Designing a nanobody against a DUF4440 protein from Demequina

The target, a DUF4440 domain-containing protein from Demequina: MDELTLQALEESMWRPETRFDRAYMEAILAPGFLEIGQSGRVWSREDSVGLAPVAIDVHLPLGRLEVVELAPDVAQVRYTSTPEHGSRGAALRSSIWVRTDRWRLQFHQATPTAT

The starting nanobody: QVQLVESGGRLVQTGGSLRLSCAASGDILSIYNMGWFRQAPGKEREFVAAISRSGGSTYYADSVAGRFTISRDNAKNTVALQMNSLKPEDTAIYYCAATLENGPSARFDYWGQGTQVTVSS

Predicted starting complex, target first:
Amino acid sequence: MDELTLQALEESMWRPETRFDRAYMEAILAPGFLEIGQSGRVWSREDSVGLAPVAIDVHLPLGRLEVVELAPDVAQVRYTSTPEHGSRGAALRSSIWVRTDRWRLQFHQATPTAT
Amino acid sequence: QVQLVESGGRLVQTGGSLRLSCAASGDILSIYNMGWFRQAPGKEREFVAAISRSGGSTYYADSVAGRFTISRDNAKNTVALQMNSLKPEDTAIYYCAATLENGPSARFDYWGQGTQVTVSS
Repeated sequence: MDELTLQALEESMWRPETRFDRAYMEAILAPGFLEIGQSGRVWSREDSVGLAPVAIDVHLPLGRLEVVELAPDVAQVRYTSTPEHGSRGAALRSSIWVRTDRWRLQFHQATPTAT
Repeated sequence: QVQLVESGGRLVQTGGSLRLSCAASGDILSIYNMGWFRQAPGKEREFVAAISRSGGSTYYADSVAGRFTISRDNAKNTVALQMNSLKPEDTAIYYCAATLENGPSARFDYWGQGTQVTVSS
């Protein structure tokens, strides 16, 4: 399990040049990808590959990620996303990455922090 | 639910400038990430510009970078698109959009009805 590889993959979800590239997203999202947004809304894989760029405001690099091997070829990545400007909008995040022929994002969940 | 209404679209000459505004009712825009999209006849809707809820991060389509500026005025509960050096290919219906999401969840939920911008040669 390569923690640097998983950190780079997680950070690619926050970089406009990769997050808003449909081919990149089609390759990196697992077929059953599902996410729970900080709004509480559940987003499908199709929702996430759609081209609707949002201005991403997060401190990068993400800082220290906790990477936990749940099983061979299954990793959980946990971190706090912190907006570049102020503390409002911070969220605790958990991602599940699964490796077949490559690492693919299986699941992402955001939980807003207080204020 | 937030409801969005665009205004300011009109006919302008090539090289001209125009400022679009997006006003909200039913909610405070300062909690939303905002964007502008456009759709020309016979084409798919395309991204134009986005601004984060804080206003600290902006993102532009390559076709408009350097010519368009997105901004927000939380006191007026509005978002604006300043369009300079307009070209005929900028002719489209312009839509304002909003979302509570950030990062991997990047998708807009709420859309206005649009305002027509026409750029004559």

The site spans the target's helical residues M13, W14, R19 and F20, strand residues E35, R41, W43 and H108, and a loop running from A52 to D57. The nanobody meets it mainly through CDR3, with help from CDR1, CDR2 and the framework. Numbering runs sequentially along each chain and follows no antibody scheme. Every structure and outcome here comes from computation, with nothing measured. Each design is made from the working design, the best so far, and compared with it.

1. What does P104I do in CDR3? The binder's proline rests against the target's M13, W14 and H108, and its backbone hydrogen-bonds to R19. The design ranks lower and is set aside. Isoleucine keeps those contacts, but the binder's T99 and L100 lose touch with the target, and E101 loses a hydrogen bond to the target's W43. Removing the rigid proline ring may loosen the loop without adding any grip.

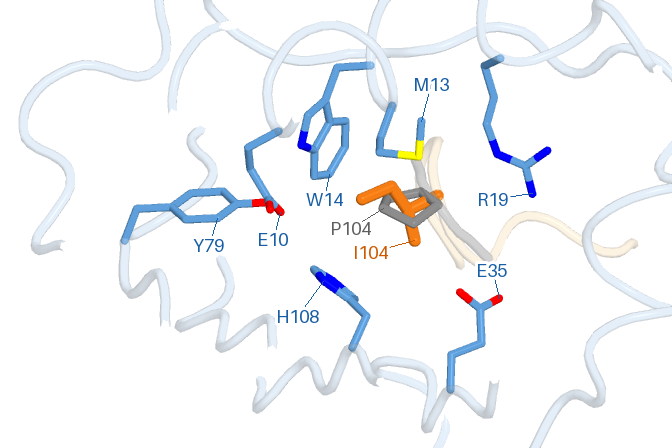
P104I near the target's M13, W14, R19 and H108, with the old side chain gray, the new one orange and target residues blue. Throughout, dashed lines are the polar contacts of just the one model drawn; only those that persist from model to model count as bonds in the text.

2. What about G103Y, one position earlier? The binder's glycine only grazes the target's M13, W14, R19 and I56. By the model, this design is far less likely to bind, and it is dropped. It has no reliable predicted pose, so there are no contacts to read. One possibility is that tyrosine finds no room while P104 occupies the neighboring surface.

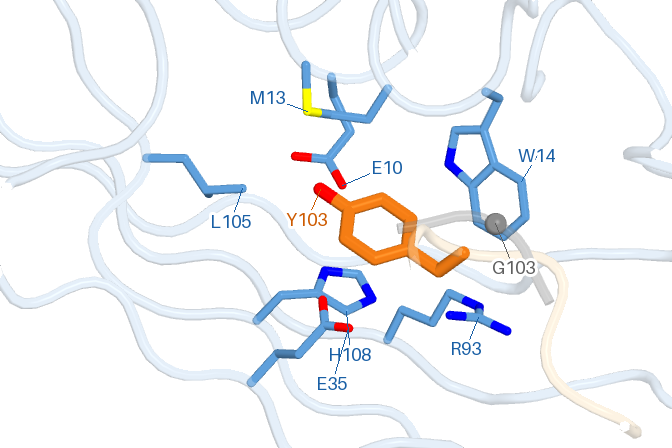
G103Y with the target's E10, M13, W14 and H108.

3. What happens when G103Y and P104I are made together? Again, the binder's glycine makes little contact, while its proline covers the target's M13, W14 and H108. The pair ranks higher and becomes the working design. Y103 takes over the proline's contacts, including the backbone hydrogen bond to R19. It also reaches the target's E35 and L105 and hydrogen-bonds to E10. I104 moves to a largely nonpolar patch formed by the target's M13, R19, M25, L29 and F33. Each replacement ranks lower alone, so the gain belongs to the combination: losing proline probably lets the loop rearrange so that both side chains fit.

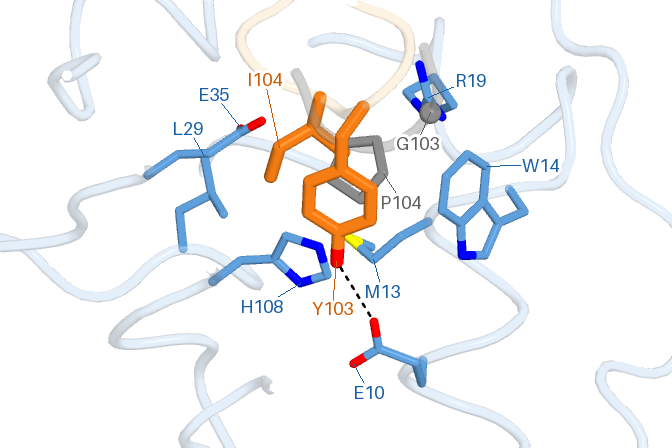
G103Y and P104I with the target's E10, M13, W14, R19, L29, E35 and H108.

4. How do Y103D and S105N fare as a pair? The binder's Y103 sits against the target's M13, W14 and H108, while S105 hydrogen-bonds to E35 and S48 and touches W43. The result ranks far lower and is not kept. The model cannot place it with confidence. Aspartate would remove the ring and bring negative charge near the target's E10 and E35, and asparagine might crowd the serine's space, but their effects cannot be separated.

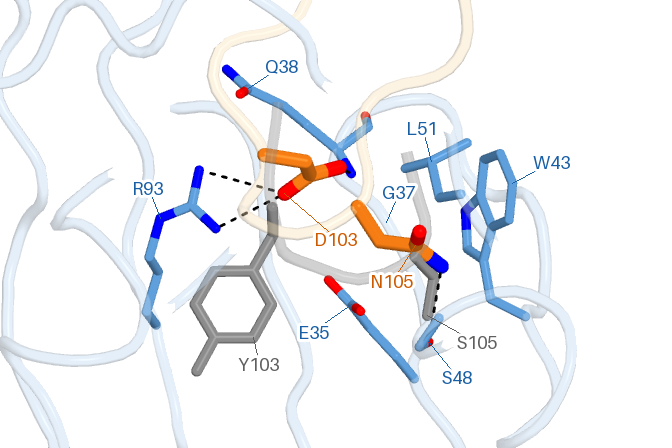
Y103D and S105N with the target's E35, W43, S48 and R93.

5. What comes of S30R in CDR1? The binder's serine has no lasting contact with the target. The ranking hardly moves, and S30 stays. The arginine lies near the target's R88, which carries the same charge, and elsewhere the binder's R107 loses a salt bridge to the target's D47. Position 30 is probably too peripheral for that repulsion to matter much.

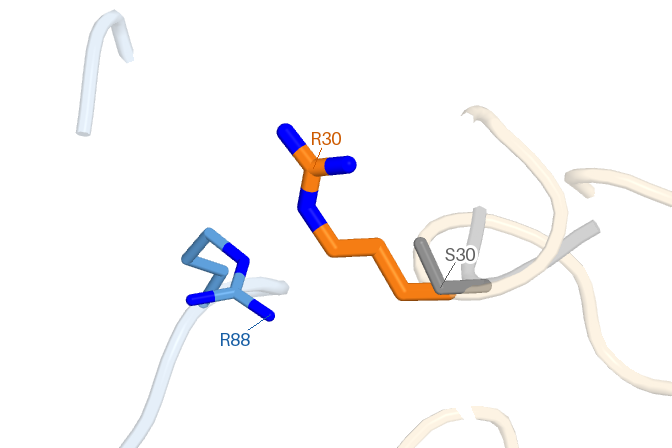
S30R beside the target's R88.

6. What is the effect of D109N in CDR3? The binder's aspartate lies against the target's R41 and forms a salt bridge with it. By the model, the design is about as likely to bind as before, so D109 remains. The neutral asparagine only brushes R41. The salt bridge seems to contribute little, as is common for charge pairs that water can reach.

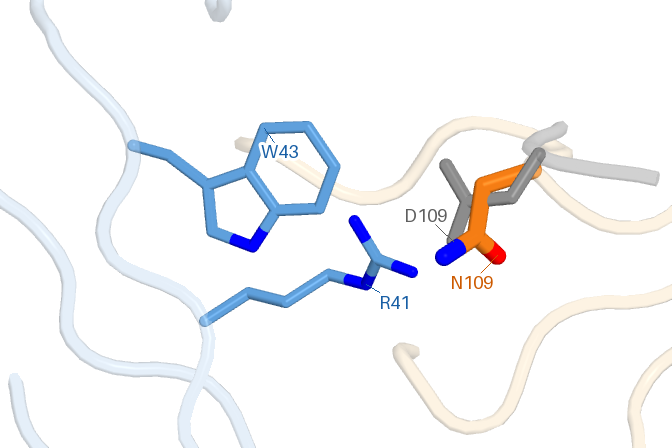
D109N with the target's R41 and W43.

7. And I51W, in CDR2? The binder's isoleucine makes only glancing contact with the target's A55. This replacement ranks far lower and is discarded. Tryptophan gets no better hold on A55, while the binder's T99 loses the target's V54 and N102 loses a hydrogen bond to Q38. These small changes do not explain so large a drop. This position usually faces into a nanobody's core, where a bulky ring could disturb the support for the loops.

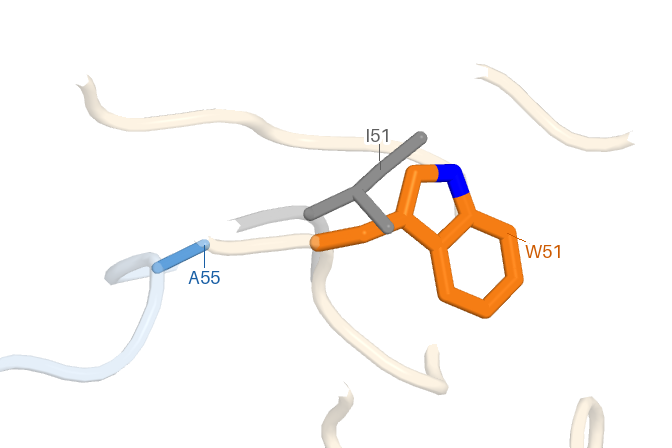
I51W beside the target's A55.

8. How does R107K play out in CDR3? The binder's arginine lies along the target's W43 and L51 and forms a salt bridge with D47. The model finds the design more likely to bind, and K107 enters the working design. Lysine keeps the W43 and L51 contacts without the salt bridge. The binder's A50 gains the target's V54 and A55, and the I104 backbone bonds to E35, though some contacts elsewhere disappear. The slimmer side chain may let the loop settle more easily, but the contacts give no clear reason.

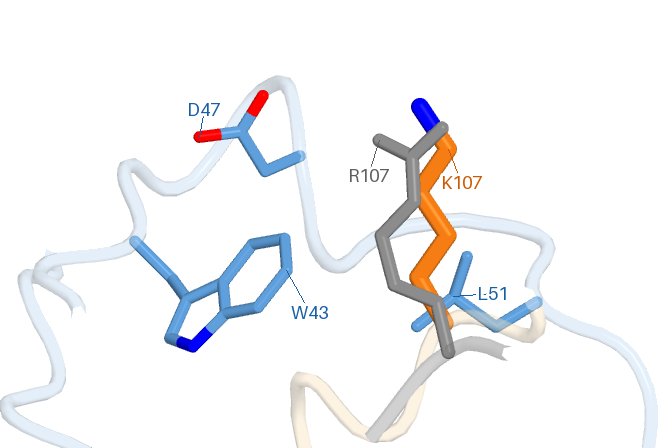
R107K with the target's W43, D47 and L51.

9. What follows from combining S54D and I104F? In CDR2, the binder's S54 hydrogen-bonds to the target's D57. In CDR3, I104 nestles among the target's M13, M25, L29 and F33. The combination ranks far lower and is left behind. No dependable pose emerges. Aspartate could repel D57, and phenylalanine could be too large for the isoleucine's space, so either or both may be responsible.

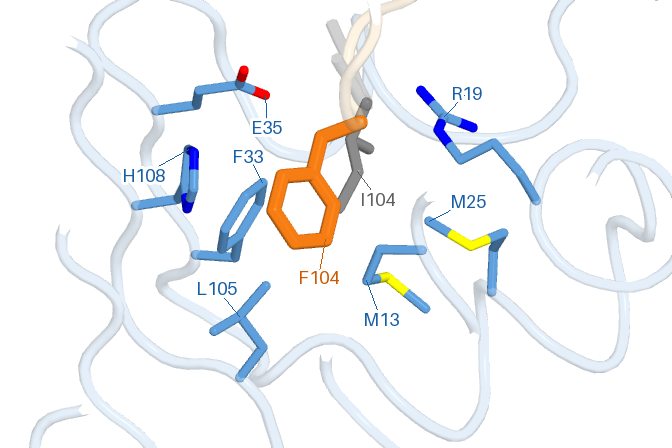
I104F with the target's M13, R19, M25 and F33.

10. What does I104R do on its own? The binder's isoleucine occupies that same nonpolar patch, with its backbone bonded to the target's E35. Binding is far less likely by the model, and I104 is retained. The predicted pose is too uncertain to interpret. Arginine would probably have to bury a long, charged side chain among methionines, leucine and phenylalanine, close to the target's positive R19.

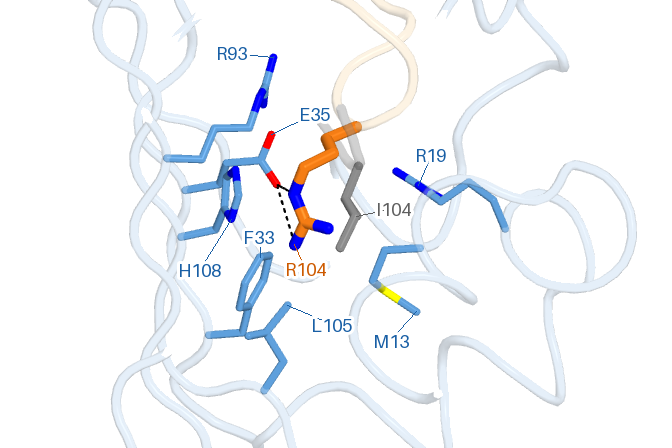
I104R with the target's M13, R19, F33 and E35.

11. Where does Y103V lead? In the working design, the binder's tyrosine hydrogen-bonds to the target's E10 and H108 and presses against M13, W14, E35 and L105. The valine design ranks far lower and goes no further. Valine touches just W14 and I56, and the nanobody shifts, with its framework residues F37 and F47 leaving the target's A52. Nonpolar character alone appears insufficient here, since valine lacks both the reach of the ring and its hydroxyl.

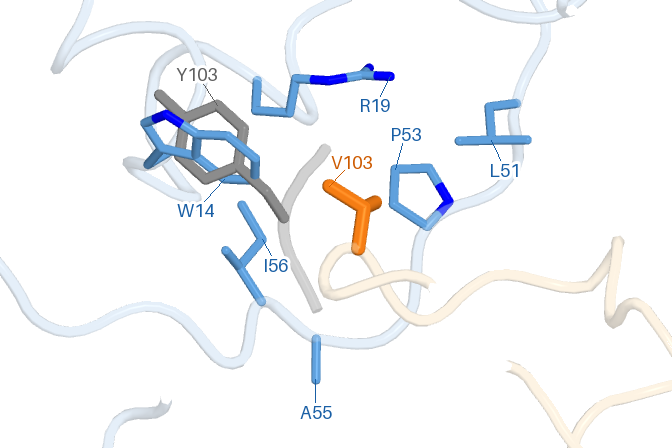
Y103V with the target's W14, R19 and I56, the old binder laid onto the new pose.

12. What if Y103G restores the starting residue? The binder's tyrosine has the same contacts around the target's E10, M13, W14 and H108, plus its backbone bond to R19. The model rates this design far less likely to bind, so tyrosine stays. Glycine merely skims M13, W14, R19 and I56. A few new contacts form along CDR3, but they apparently cannot make up for the missing ring.

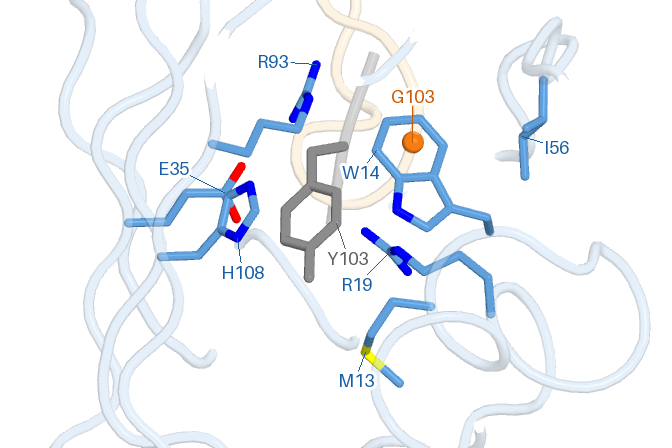
Y103G with the target's M13, W14, R19 and H108.

13. How does the neighboring replacement N102Y turn out? The binder's asparagine hydrogen-bonds to the target's R93, and its backbone bonds to R19. The design ranks far lower and is not adopted. Tyrosine leans on the target's W14 and bonds to the backbone of G89, but both original bonds are gone. The binder's L100 and E101 also lose hydrogen bonds to the target's Q38 and W43. The larger residue probably displaces a stretch of loop that depends on closely fitted polar contacts.

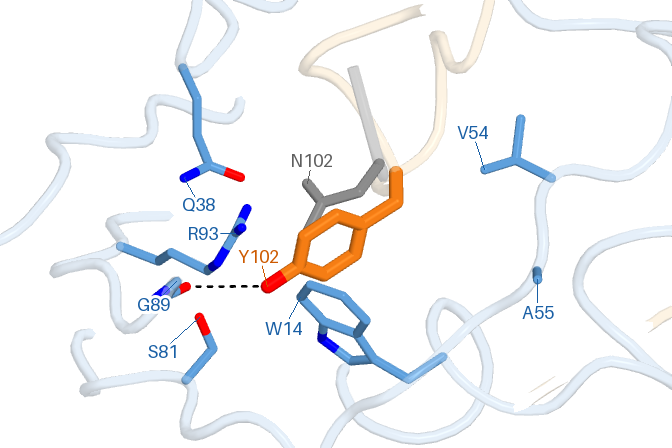
N102Y with the target's W14, Q38, G89 and R93.

14. What does Y32D bring to CDR1? The binder's tyrosine makes no consistent contact with the target. This design ranks higher, and D32 is carried forward. Aspartate itself only just reaches the target's Q38. Next to it, the binder's N33 gains contact with the target's A55 and a hydrogen bond to its backbone, while E101 regains a bond to the backbone of S39. The binder's A50 loses A55, and the I104 backbone loses its bond to E35. The benefit is probably indirect, with the smaller side chain letting nearby loops sit differently.

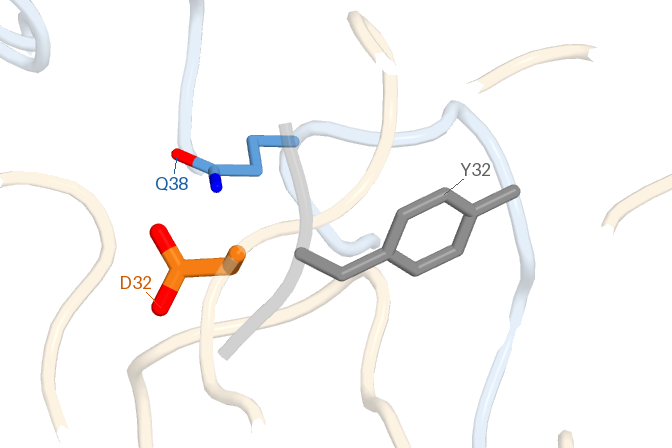
Y32D beside the target's Q38.

15. What does Y103G do now that D32 is present? The binder's tyrosine still lies against the target's M13, W14, E35 and H108 and hydrogen-bonds to E10. The design ranks lower, though less steeply than in design 12, and Y103 is kept. Glycine has only a faint contact with W14. The binder's I104 picks up H108 and the backbone bond to R19, as it had in design 1, which may partly cushion the loss.

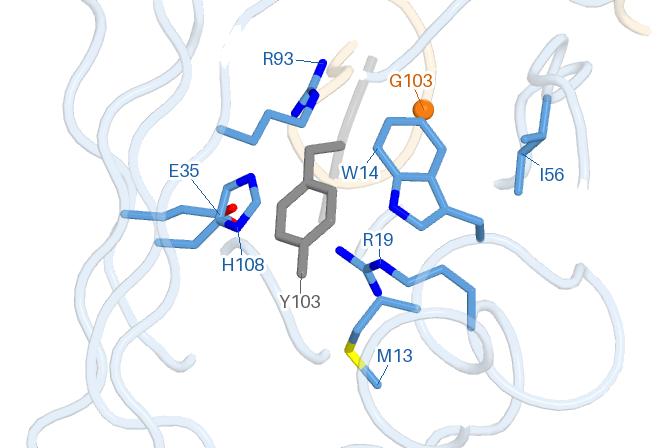
Y103G with the target's M13, W14, R19, E35 and H108.

16. What happens with M34V in CDR1? The binder's methionine has no sustained contact with the target. The ranking is essentially unchanged, and M34 stays. Valine makes no lasting contact either. This position usually points inward, and it seems to accept either nonpolar side chain.

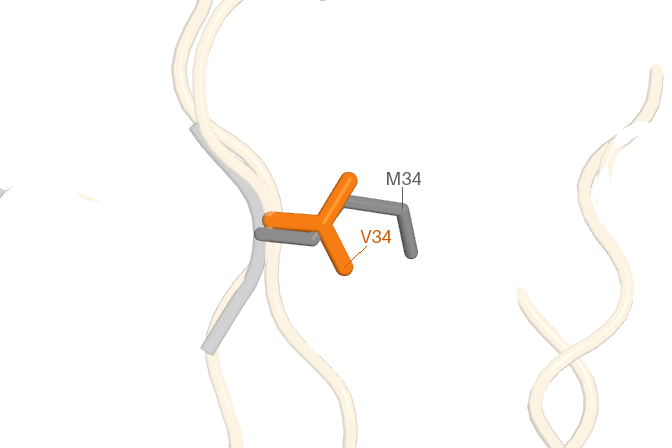
M34V, with no target residue close enough to be drawn.

The best design overall carries Y32D, G103Y, P104I and R107K. It ranks far higher than the start, and its interface is predicted with confidence.

Its sequence: QVQLVESGGRLVQTGGSLRLSCAASGDILSIDNMGWFRQAPGKEREFVAAISRSGGSTYYADSVAGRFTISRDNAKNTVALQMNSLKPEDTAIYYCAATLENYISAKFDYWGQGTQVTVSS

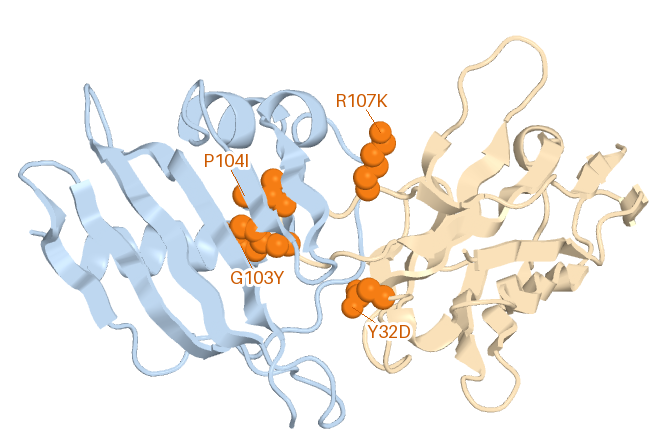
The whole final complex, with the target pale blue, the binder pale orange and the side chains that differ from the start as orange spheres.

What does this target want from a binder? The predictions favor a CDR3 that presents tyrosine at 103 and isoleucine at 104 together. The tyrosine covers the target's M13, W14 and H108 and bonds to E10, while the isoleucine fills the nonpolar patch at M25, L29 and F33. Around them, the binder's L100, E101, N102 and S105 form hydrogen bonds with the target's R19, E35, Q38, S39, W43, S48 and R93. Of these positions, only 102 is tested alone, and asparagine is preferred to tyrosine there. The binder's N33, F47, A50, S52, S54, S57, Y59 and F108 hold the target's loop from P53 to D57, though none is changed in isolation.

The model also prefers lysine to arginine at binder position 107 and aspartate to tyrosine at 32. It gives little weight to the salt bridges with the target's R41 and D47, or to the replacements tried at binder positions 30 and 34. It disfavors giving up the ring at 103 for valine or glycine, pairing that ring with proline at 104, and placing arginine at 104 or bulky aromatics at 51 or 102.